# Shaping a minibinder against a bdelloid rotifer protein

The target is a lipocalin/cytosolic fatty-acid binding domain-containing protein from Bdelloidea. Its site is a largely hydrophobic helical surface with loops alongside. Every structure and binding effect described here is predicted by computation, not measured.

Target sequence: MSATSGIEKLQGTWEYVDGERFDDYMKEIGVGFALRQSAKLVKPKLIISQNGDRWGLKSESSLKSASYEFTPGTEFDETRLDGENIKSTIRFENDKWVHTMRDKNGKESTVTRWVDDQGQQQIEMKAGNVTARRWYKRAE

Starting binder, 68 residues: EKTFAELKAEMIEALEESGGKNKLDILIEFMDRFHDRFKDDPDEEIQEQLEAFFRKALKLLAELIKRR

This is the structural model for those sequences.
């Protein structure tokens, strides 16, 4: 069996390093003013896991903790940081985790995760004309 | 409808009635209500009050988040 190589590297615990234009992204997808200010004050921890065909992501911070589980390619309901219910699908393409989202108004956004050559998790977030980035380092 | 003073009184009452619980959620709710209601108000006095409100609110927000 060939290795799934890059995508399996996403498993584990990740510590926040930094980001760019995250406030612009949150504003574009409709996150309210106060939560955007609150998000600037936390450094979340991410835990990514797999059990058979099911994958999971858990985000922990002093502001909020959230988690979801999914089967790649199968749409699921997700509750966003601000409580908005959205439709999500996550597919693995070219060793990248491609998370597409659609809100109740049909607005689309995409979050793409991968592990770079330095072993960090890179995250690209796109909505409208906004592109934001966040990156994490592996815990331990 | 509500004036700046009336909305502020409502927020203070909500924070007091919470008994220390849900203070972060209440602050977030009211920060959004103040922002949405008054951010474009042309009254210069209202803008000064809004700026003073958010200066204190952001400080409190940071304190509440650090305690969690």
């Amino acid at each position: 069996m060939s290795a799934t190589s890059g995508i399996e590297k996403l498993q584990g615990t990740w510590e926040y390093v930094d980001g760019e234009r995250f406030d612009d992204y949150m504003k574009e997808i409709g996150v309210g003013f106060a939560l955007r200010q609150s998000a600037k004050l936390v450094k979340p921890k991410l835990i990514i896991s797999q059990n058979g065909d099911r994958w999971g992501l858990k985000s922990e911070s002093s502001l909020k903790s959230a988690s979801y589980e999914f089967t790649p390619g199968t749409e699921f309901d997700e509750t966003r940081l601000d409580g908005e219910n959205i439709k999500s699908t996550i597919r693995f393409e070219n060793d990248k985790w491609v998370h597409t989202m659609r809100d109740k108004n049909g607005k689309e956004s995409t979050v793409t995760r991968w592990v770079d050559d330095q072993g960090q998790q890179q995250i690209e977030m796109k909505a409208g004309n906004v592109t934001a980035r966040r990156w994490y380092k592996r815990a331990e | 409808e509500k004036t700046f003073a009336e909305l502020k009184a409502e927020m203070i009452e909500a924070l007091e009635e919470s008994g220390g619980k849900n203070k972060l959620d209440i602050l977030i709710e009211f920060m959004d209500r103040f922002h949405d209601r008054f951010k474009d108000d042309p009254d210069e006095e209202i803008q000064e009050q809004l700026e003073a409100f958010f200066r204190k609110a952001l400080k409190l927000l940071a304190e509440l988040i650090k305690r969690r």

On binder helix 2, Asp32 hydrogen-bonds to the backbone of target Phe33 and Ala34. Around it, Ile28 meets target Ala34 and Leu35, Met31 meets Ala34, and His35 meets Phe33. Binder helix 3 lays Phe54, Leu58, Leu61 and Ile65 along target Phe33, Gln37, Ser38 and Leu41, and the terminal Arg68 reaches the target loop at Ser62 and Leu63.

Each round makes swaps in the baseline, the best binder so far. They carry forward only if the variant improves on it.

## Helix 3, the tail and their neighbours

Problem: Would the variant with leucine 61 to phenylalanine and arginine 68 to histidine be preferred over the baseline?

Solution: No, the baseline is predicted to bind far better. Leu61 contacts target Gln37, Ser38 and Leu41, whereas Phe61 keeps only Leu41. His68 still meets target Ser62 but lacks arginine's hydrogen bonds to the loop backbone. Either swap could be responsible.

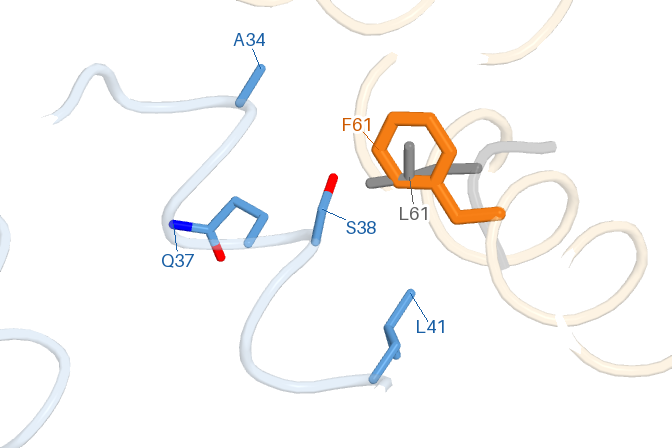
Leucine 61 to phenylalanine near target Gln37, Ser38 and Leu41, with the old side chain gray, the new one orange and target residues blue. The close-ups each come from a single predicted structure, whose polar contacts are dashed; the description keeps to bonds found in a majority of the models.

Problem: With leucine 24 to asparagine and alanine 62 to isoleucine, does the binder become less sticky toward the target?

Solution: Yes, it is predicted to be less sticky. Asn24 gives up a faint contact with target Leu63, while Ile62 leans on Leu41, which alanine only grazes. The pose shifts, bringing binder Leu58 and Ile65 new partners but costing Leu61 its own. Extra bulk at 62 may unseat the helix.

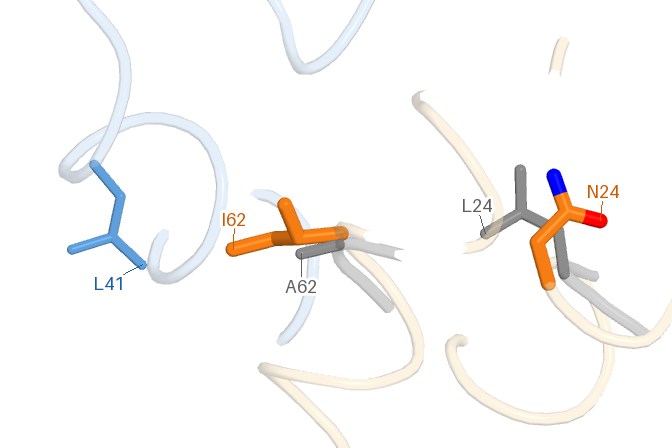
Alanine 62 to isoleucine and leucine 24 to asparagine with target Leu41, the old binder overlaid on the new pose.

Problem: Is phenylalanine 54 to valine, together with arginine 68 to leucine, deleterious to binding?

Solution: Yes, the pair is computed to be deleterious. Val54 still touches target Phe33, and Leu68 still touches Ser62. The visible loss is hydrogen bonding to the target loop, which a leucine side chain cannot supply.

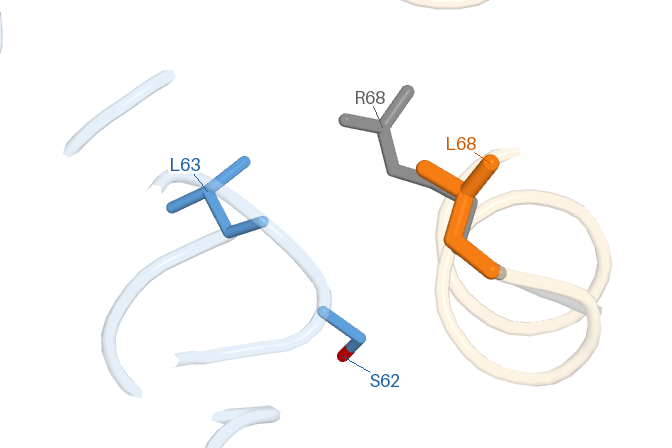
Arginine 68 to leucine beside target Ser62 and Leu63.

Problem: The claim is that leucine 24 to proline with leucine 61 to valine makes a better binder. Agree or disagree?

Solution: Disagree; predicted binding is far worse. Val61 leaves the target helix and merely brushes Leu63, while binder Ile65 trades Ser38 and Leu41 for Leu63. Pro24 makes no lasting contact and, lacking a backbone NH, may disturb helix 2.

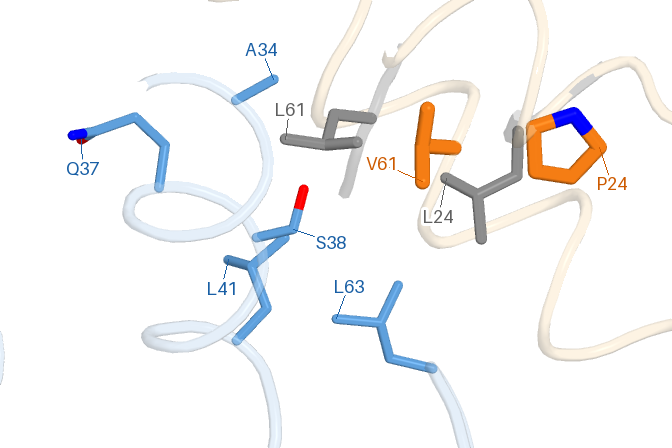
Leucine 61 to valine and leucine 24 to proline, with target Gln37, Ser38, Leu41 and Leu63.

Problem: Would alanine 62 to glutamate with arginine 68 to glutamate be preferred for engaging the target?

Solution: No, the baseline is expected to bind better. Glu62 rests against target Leu41, but Glu68 lets go of the loop entirely. Glutamate cannot donate hydrogen bonds as arginine does, and a charge beside hydrophobic Leu41 may add to the cost.

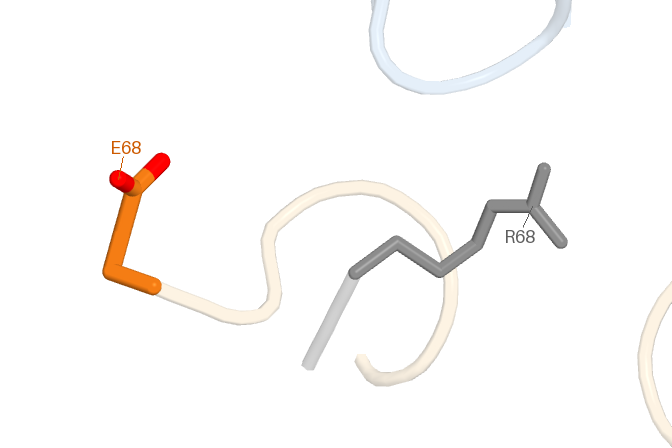
Arginine 68 to glutamate, the old binder overlaid on the new pose, with no target residue close enough to draw.

## Around target Phe33 and Ala34

Problem: Do methionine 31 to tryptophan and aspartate 32 to phenylalanine make the binder less sticky?

Solution: Yes, far less sticky in the prediction. The variant has no reliable placement, so its contacts are unknown. In the baseline, Met31 meets target Ala34 and Asp32 bonds to the backbone there. Two large rings probably crowd that spot, and phenylalanine cannot form those bonds.

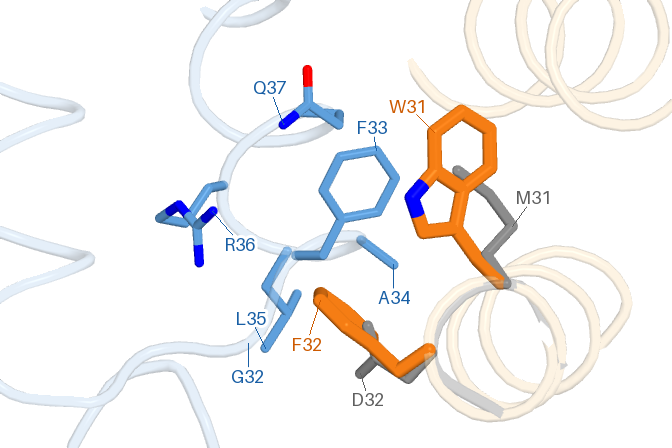
Aspartate 32 to phenylalanine and methionine 31 to tryptophan, overlaid on the baseline pose near target Gly32, Phe33 and Ala34.

Problem: Is aspartate 32 to tryptophan with arginine 68 to serine deleterious?

Solution: Yes, it is predicted to be severely so, and no dependable pose emerges. This round replaces the side chains that bond to target backbone at opposite ends of the site, plausibly leaving little to orient the binder.

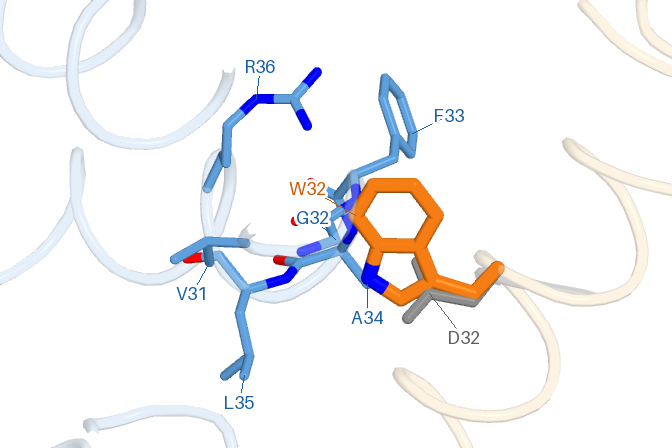
Aspartate 32 to tryptophan, overlaid on the baseline pose near target Gly32, Phe33 and Ala34.

Problem: Aspartate 32 to threonine with phenylalanine 54 to isoleucine beats the baseline. Agree or disagree?

Solution: Disagree; modelled binding is worse. Ile54 keeps contact with target Phe33, but Thr32 only skims Ala34, without the backbone bonds. Binder Ile28 also loses Ala34. Aspartate's carboxylate probably suits the free NH groups at the start of the target helix better than a hydroxyl does.

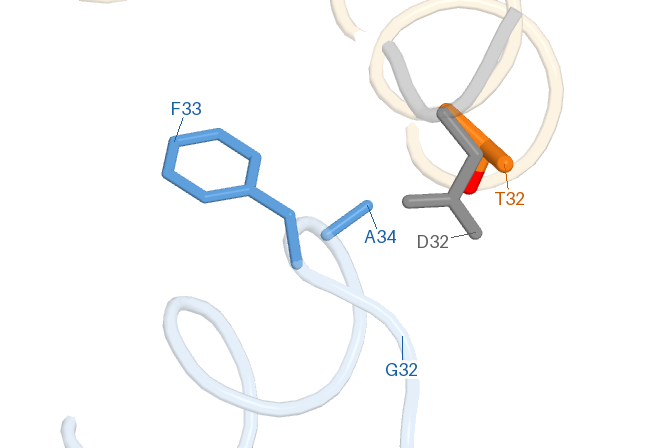
Aspartate 32 to threonine beside target Gly32, Phe33 and Ala34.

Problem: Would aspartate 32 to threonine with leucine 61 to phenylalanine be preferred over the baseline?

Solution: No, the baseline is computed to bind far better. Thr32 again lacks the backbone bonds, while Phe61 exchanges target Gln37 for Leu63. Both rounds containing Phe61 fare very poorly and separate binder Ile65 from target Ser38. The ring may fit badly, though neither round isolates it.

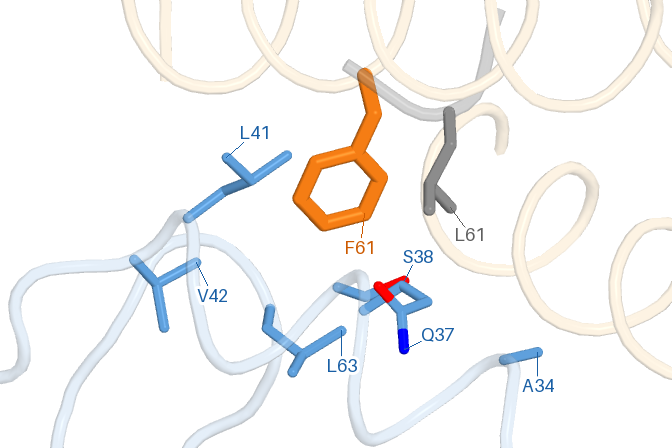
Leucine 61 to phenylalanine among target Gln37, Ser38, Leu41 and Leu63.

Problem: With histidine 35 to aspartate and arginine 68 to lysine, does the binder lose stickiness?

Solution: Yes, it is expected to be less sticky. Asp35 stays against target Phe33, although a carboxylate may be a poorer partner for that ring. Lys68 keeps the positive charge yet only grazes target Ser62, suggesting that charge alone does not secure the loop bonds.

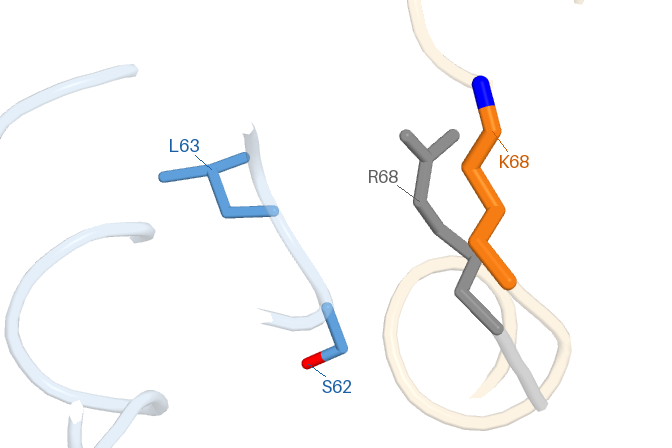
Arginine 68 to lysine beside target Ser62 and Leu63.

## Between the target helix and the Ser62 loop

Problem: Is isoleucine 65 to glutamine with arginine 68 to leucine deleterious?

Solution: Yes, predicted binding weakens. Position 65 moves from target Ser38 and Leu41 to Leu63, Leu68 finds no steady partner, and binder Leu61 loses its hold on the target helix. Polar glutamine may be ill suited to this greasy stretch.

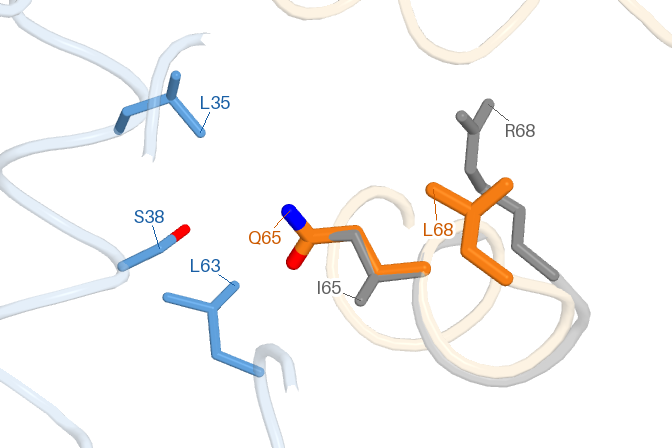
Isoleucine 65 to glutamine and arginine 68 to leucine with target Leu35, Ser38 and Leu63, the old binder overlaid on the new pose.

Problem: Histidine 35 to tryptophan with isoleucine 65 to threonine gives a better binder. Agree or disagree?

Solution: Disagree; it is predicted to bind far worse, with no trustworthy pose. Tryptophan may be too large for histidine's place by target Phe33, and threonine offers Leu41 less hydrophobic surface, but both explanations rest only on the old contacts.

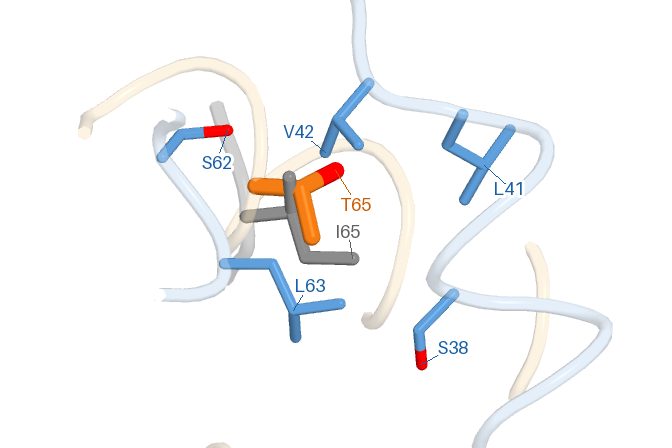
Isoleucine 65 to threonine with target Ser38, Leu41 and Leu63.

Problem: Would aspartate 32 to isoleucine with alanine 62 to leucine be preferred?

Solution: No, the baseline is modelled as a far better binder, and the variant cannot be placed with certainty. Ile32 cannot reproduce aspartate's hydrogen bonds, while Leu62 adds bulk where alanine skims target Leu41. Both may contribute.

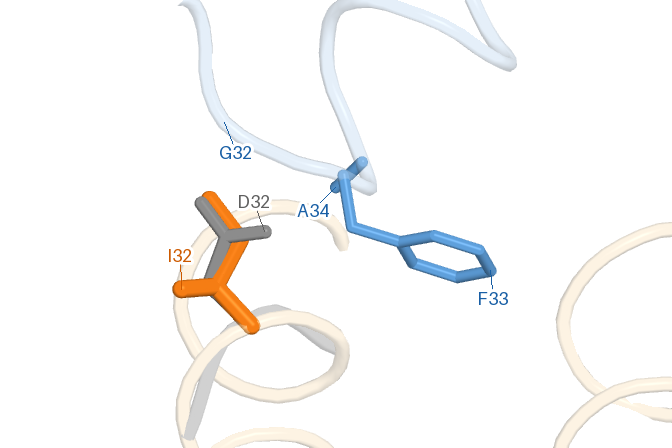
Aspartate 32 to isoleucine, overlaid on the baseline pose beside target Gly32, Phe33 and Ala34.

Problem: Do isoleucine 65 to valine and arginine 68 to leucine leave the binder less sticky?

Solution: Yes, predicted stickiness falls sharply. Val65 contacts target Ser62 and Leu63 instead of Ser38 and Leu41. Leu68 just brushes Ser62 and lacks the backbone bonds. Shortening 65 may compound the weaker grip of the tail.

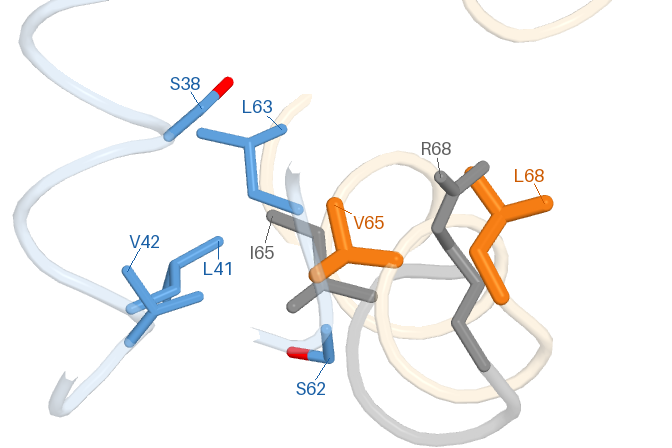
Isoleucine 65 to valine and arginine 68 to leucine, with target Ser38, Leu41, Ser62 and Leu63.

Problem: Is lysine 23 to glutamate with isoleucine 65 to leucine deleterious?

Solution: No; it is predicted to be advantageous, and both swaps enter the baseline. Leu65 keeps target Ser38 and Leu41, adds Val42, Ser62 and Leu63, and hydrogen-bonds to Ser62 through its own backbone. Branching farther from the main chain may let leucine bridge helix and loop. Position 23 makes no steady contact before or after, but its charge reversal could also matter.

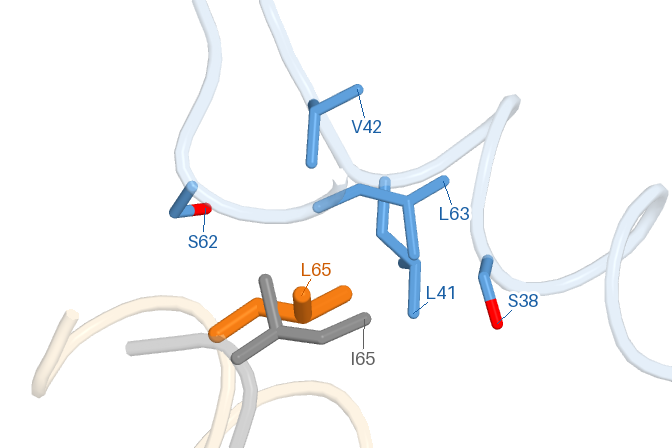
Isoleucine 65 to leucine among target Ser38, Leu41, Val42, Ser62 and Leu63.

## Along the face of the target helix

Problem: Phenylalanine 54 to leucine with leucine 61 to isoleucine beats the new baseline. Agree or disagree?

Solution: Agree; it is computed to bind better, and both swaps carry forward. Leu54 retains target Phe33, while Ile61 loses Gln37 and only grazes Ser38 and Leu41. Binder Leu58 gains target Leu41, but Leu65 loses Ser38 and Val42, and Met31 loses Gln37. These contacts do not explain the gain.

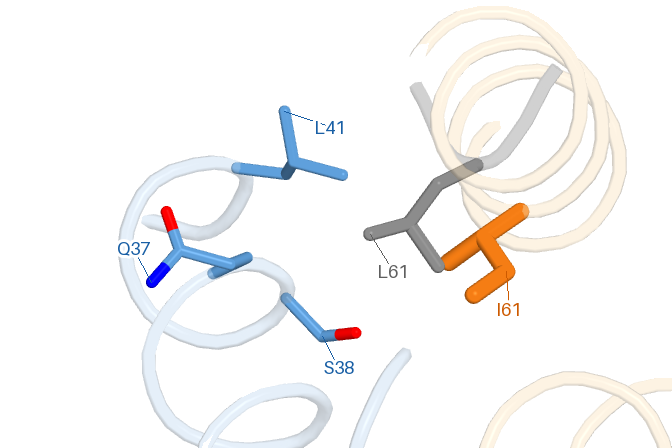
Leucine 61 to isoleucine beside target Gln37, Ser38 and Leu41.

Problem: Would leucine 24 to lysine with leucine 58 to methionine be preferred over this baseline?

Solution: No, the baseline is predicted to bind better. Lys24 turns a faint contact with target Leu63 into a hydrogen bond to its backbone, and Met58 keeps Gln37 and Leu41. The contacts reveal no cause, though ordering two flexible side chains may carry a cost.

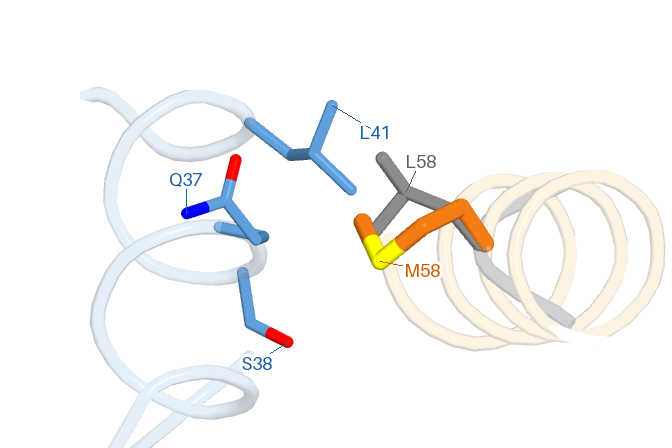
Leucine 58 to methionine beside target Gln37, Ser38 and Leu41.

Problem: With alanine 62 to methionine and leucine 65 to glutamine, does the binder become less sticky?

Solution: Yes, it is modelled as less sticky. The pose shifts, and Met62 spreads across target Ser38, Leu41 and Leu63. Gln65 hydrogen-bonds to Ser38 but surrenders leucine's hold on Leu41 and the loop. The new contacts apparently do not repay that loss.

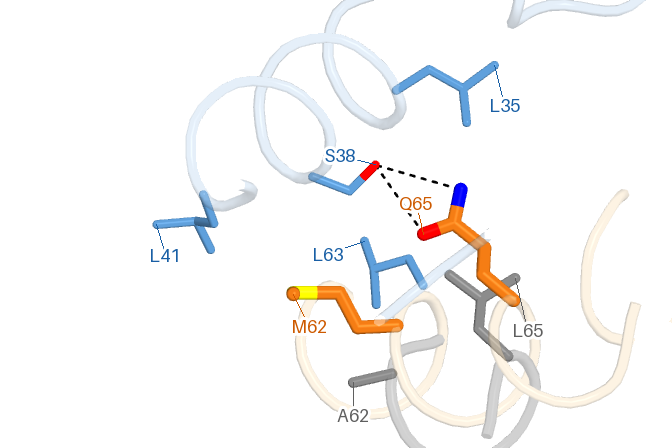
Leucine 65 to glutamine and alanine 62 to methionine with target Ser38, Leu41 and Leu63, the old binder overlaid on the new pose.

Problem: Is methionine 31 to phenylalanine with arginine 68 to threonine deleterious?

Solution: Yes, predicted binding is far worse, and the pose is unresolved. Arg68 only lightly touches target Ser62 in this baseline, so suspicion falls on a rigid ring replacing methionine against target Ala34. The round cannot separate the two swaps, however.

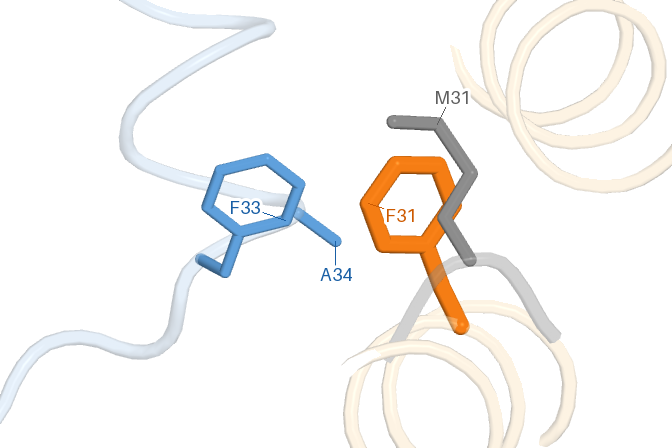
Methionine 31 to phenylalanine beside target Phe33 and Ala34.

## The whole interface

The best design carries lysine 23 to glutamate, phenylalanine 54 to leucine, leucine 61 to isoleucine and isoleucine 65 to leucine. It is predicted to bind far better than the start, with a confidently modelled interface.

Final binder: EKTFAELKAEMIEALEESGGKNELDILIEFMDRFHDRFKDDPDEEIQEQLEAFLRKALKLIAELLKRR

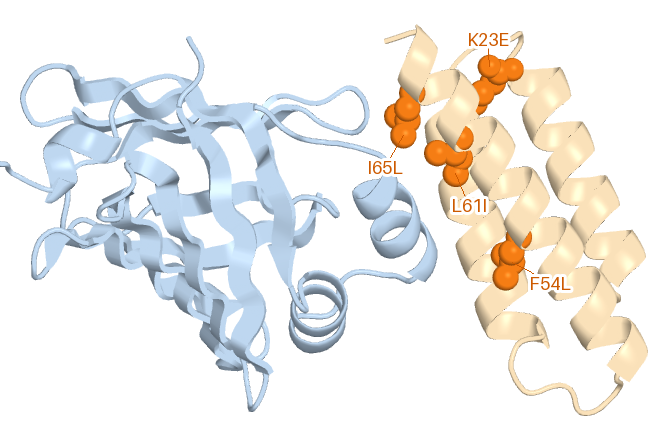
The final complex, with the target pale blue, the binder pale orange and side chains that differ from the start as orange spheres.

Because swaps come in pairs, preferences at single positions are inferences. At the start of the target helix, the predictions favor binder Asp32 bonding to the backbone of Phe33 and Ala34, surrounded by binder Ile28, Met31 and His35. Along helix 3 they favor medium aliphatic side chains: Leu54 against target Phe33, Leu58 against Gln37 and Leu41, and Leu65 spanning Leu41, Ser62 and Leu63. Binder Ile61 and a small Ala62 sit lightly alongside. Arg68 is worth keeping, since every variant replacing it fares worse, although its final contact is faint.

The predictions disfavor designs that replace Asp32, put large rings at binder positions 31, 35 or 61, enlarge 62, introduce proline into helix 2, or make 65 smaller or polar. What they favor overall is a polar anchor on the target's backbone and a hydrophobic stripe of moderate bulk reaching its loop.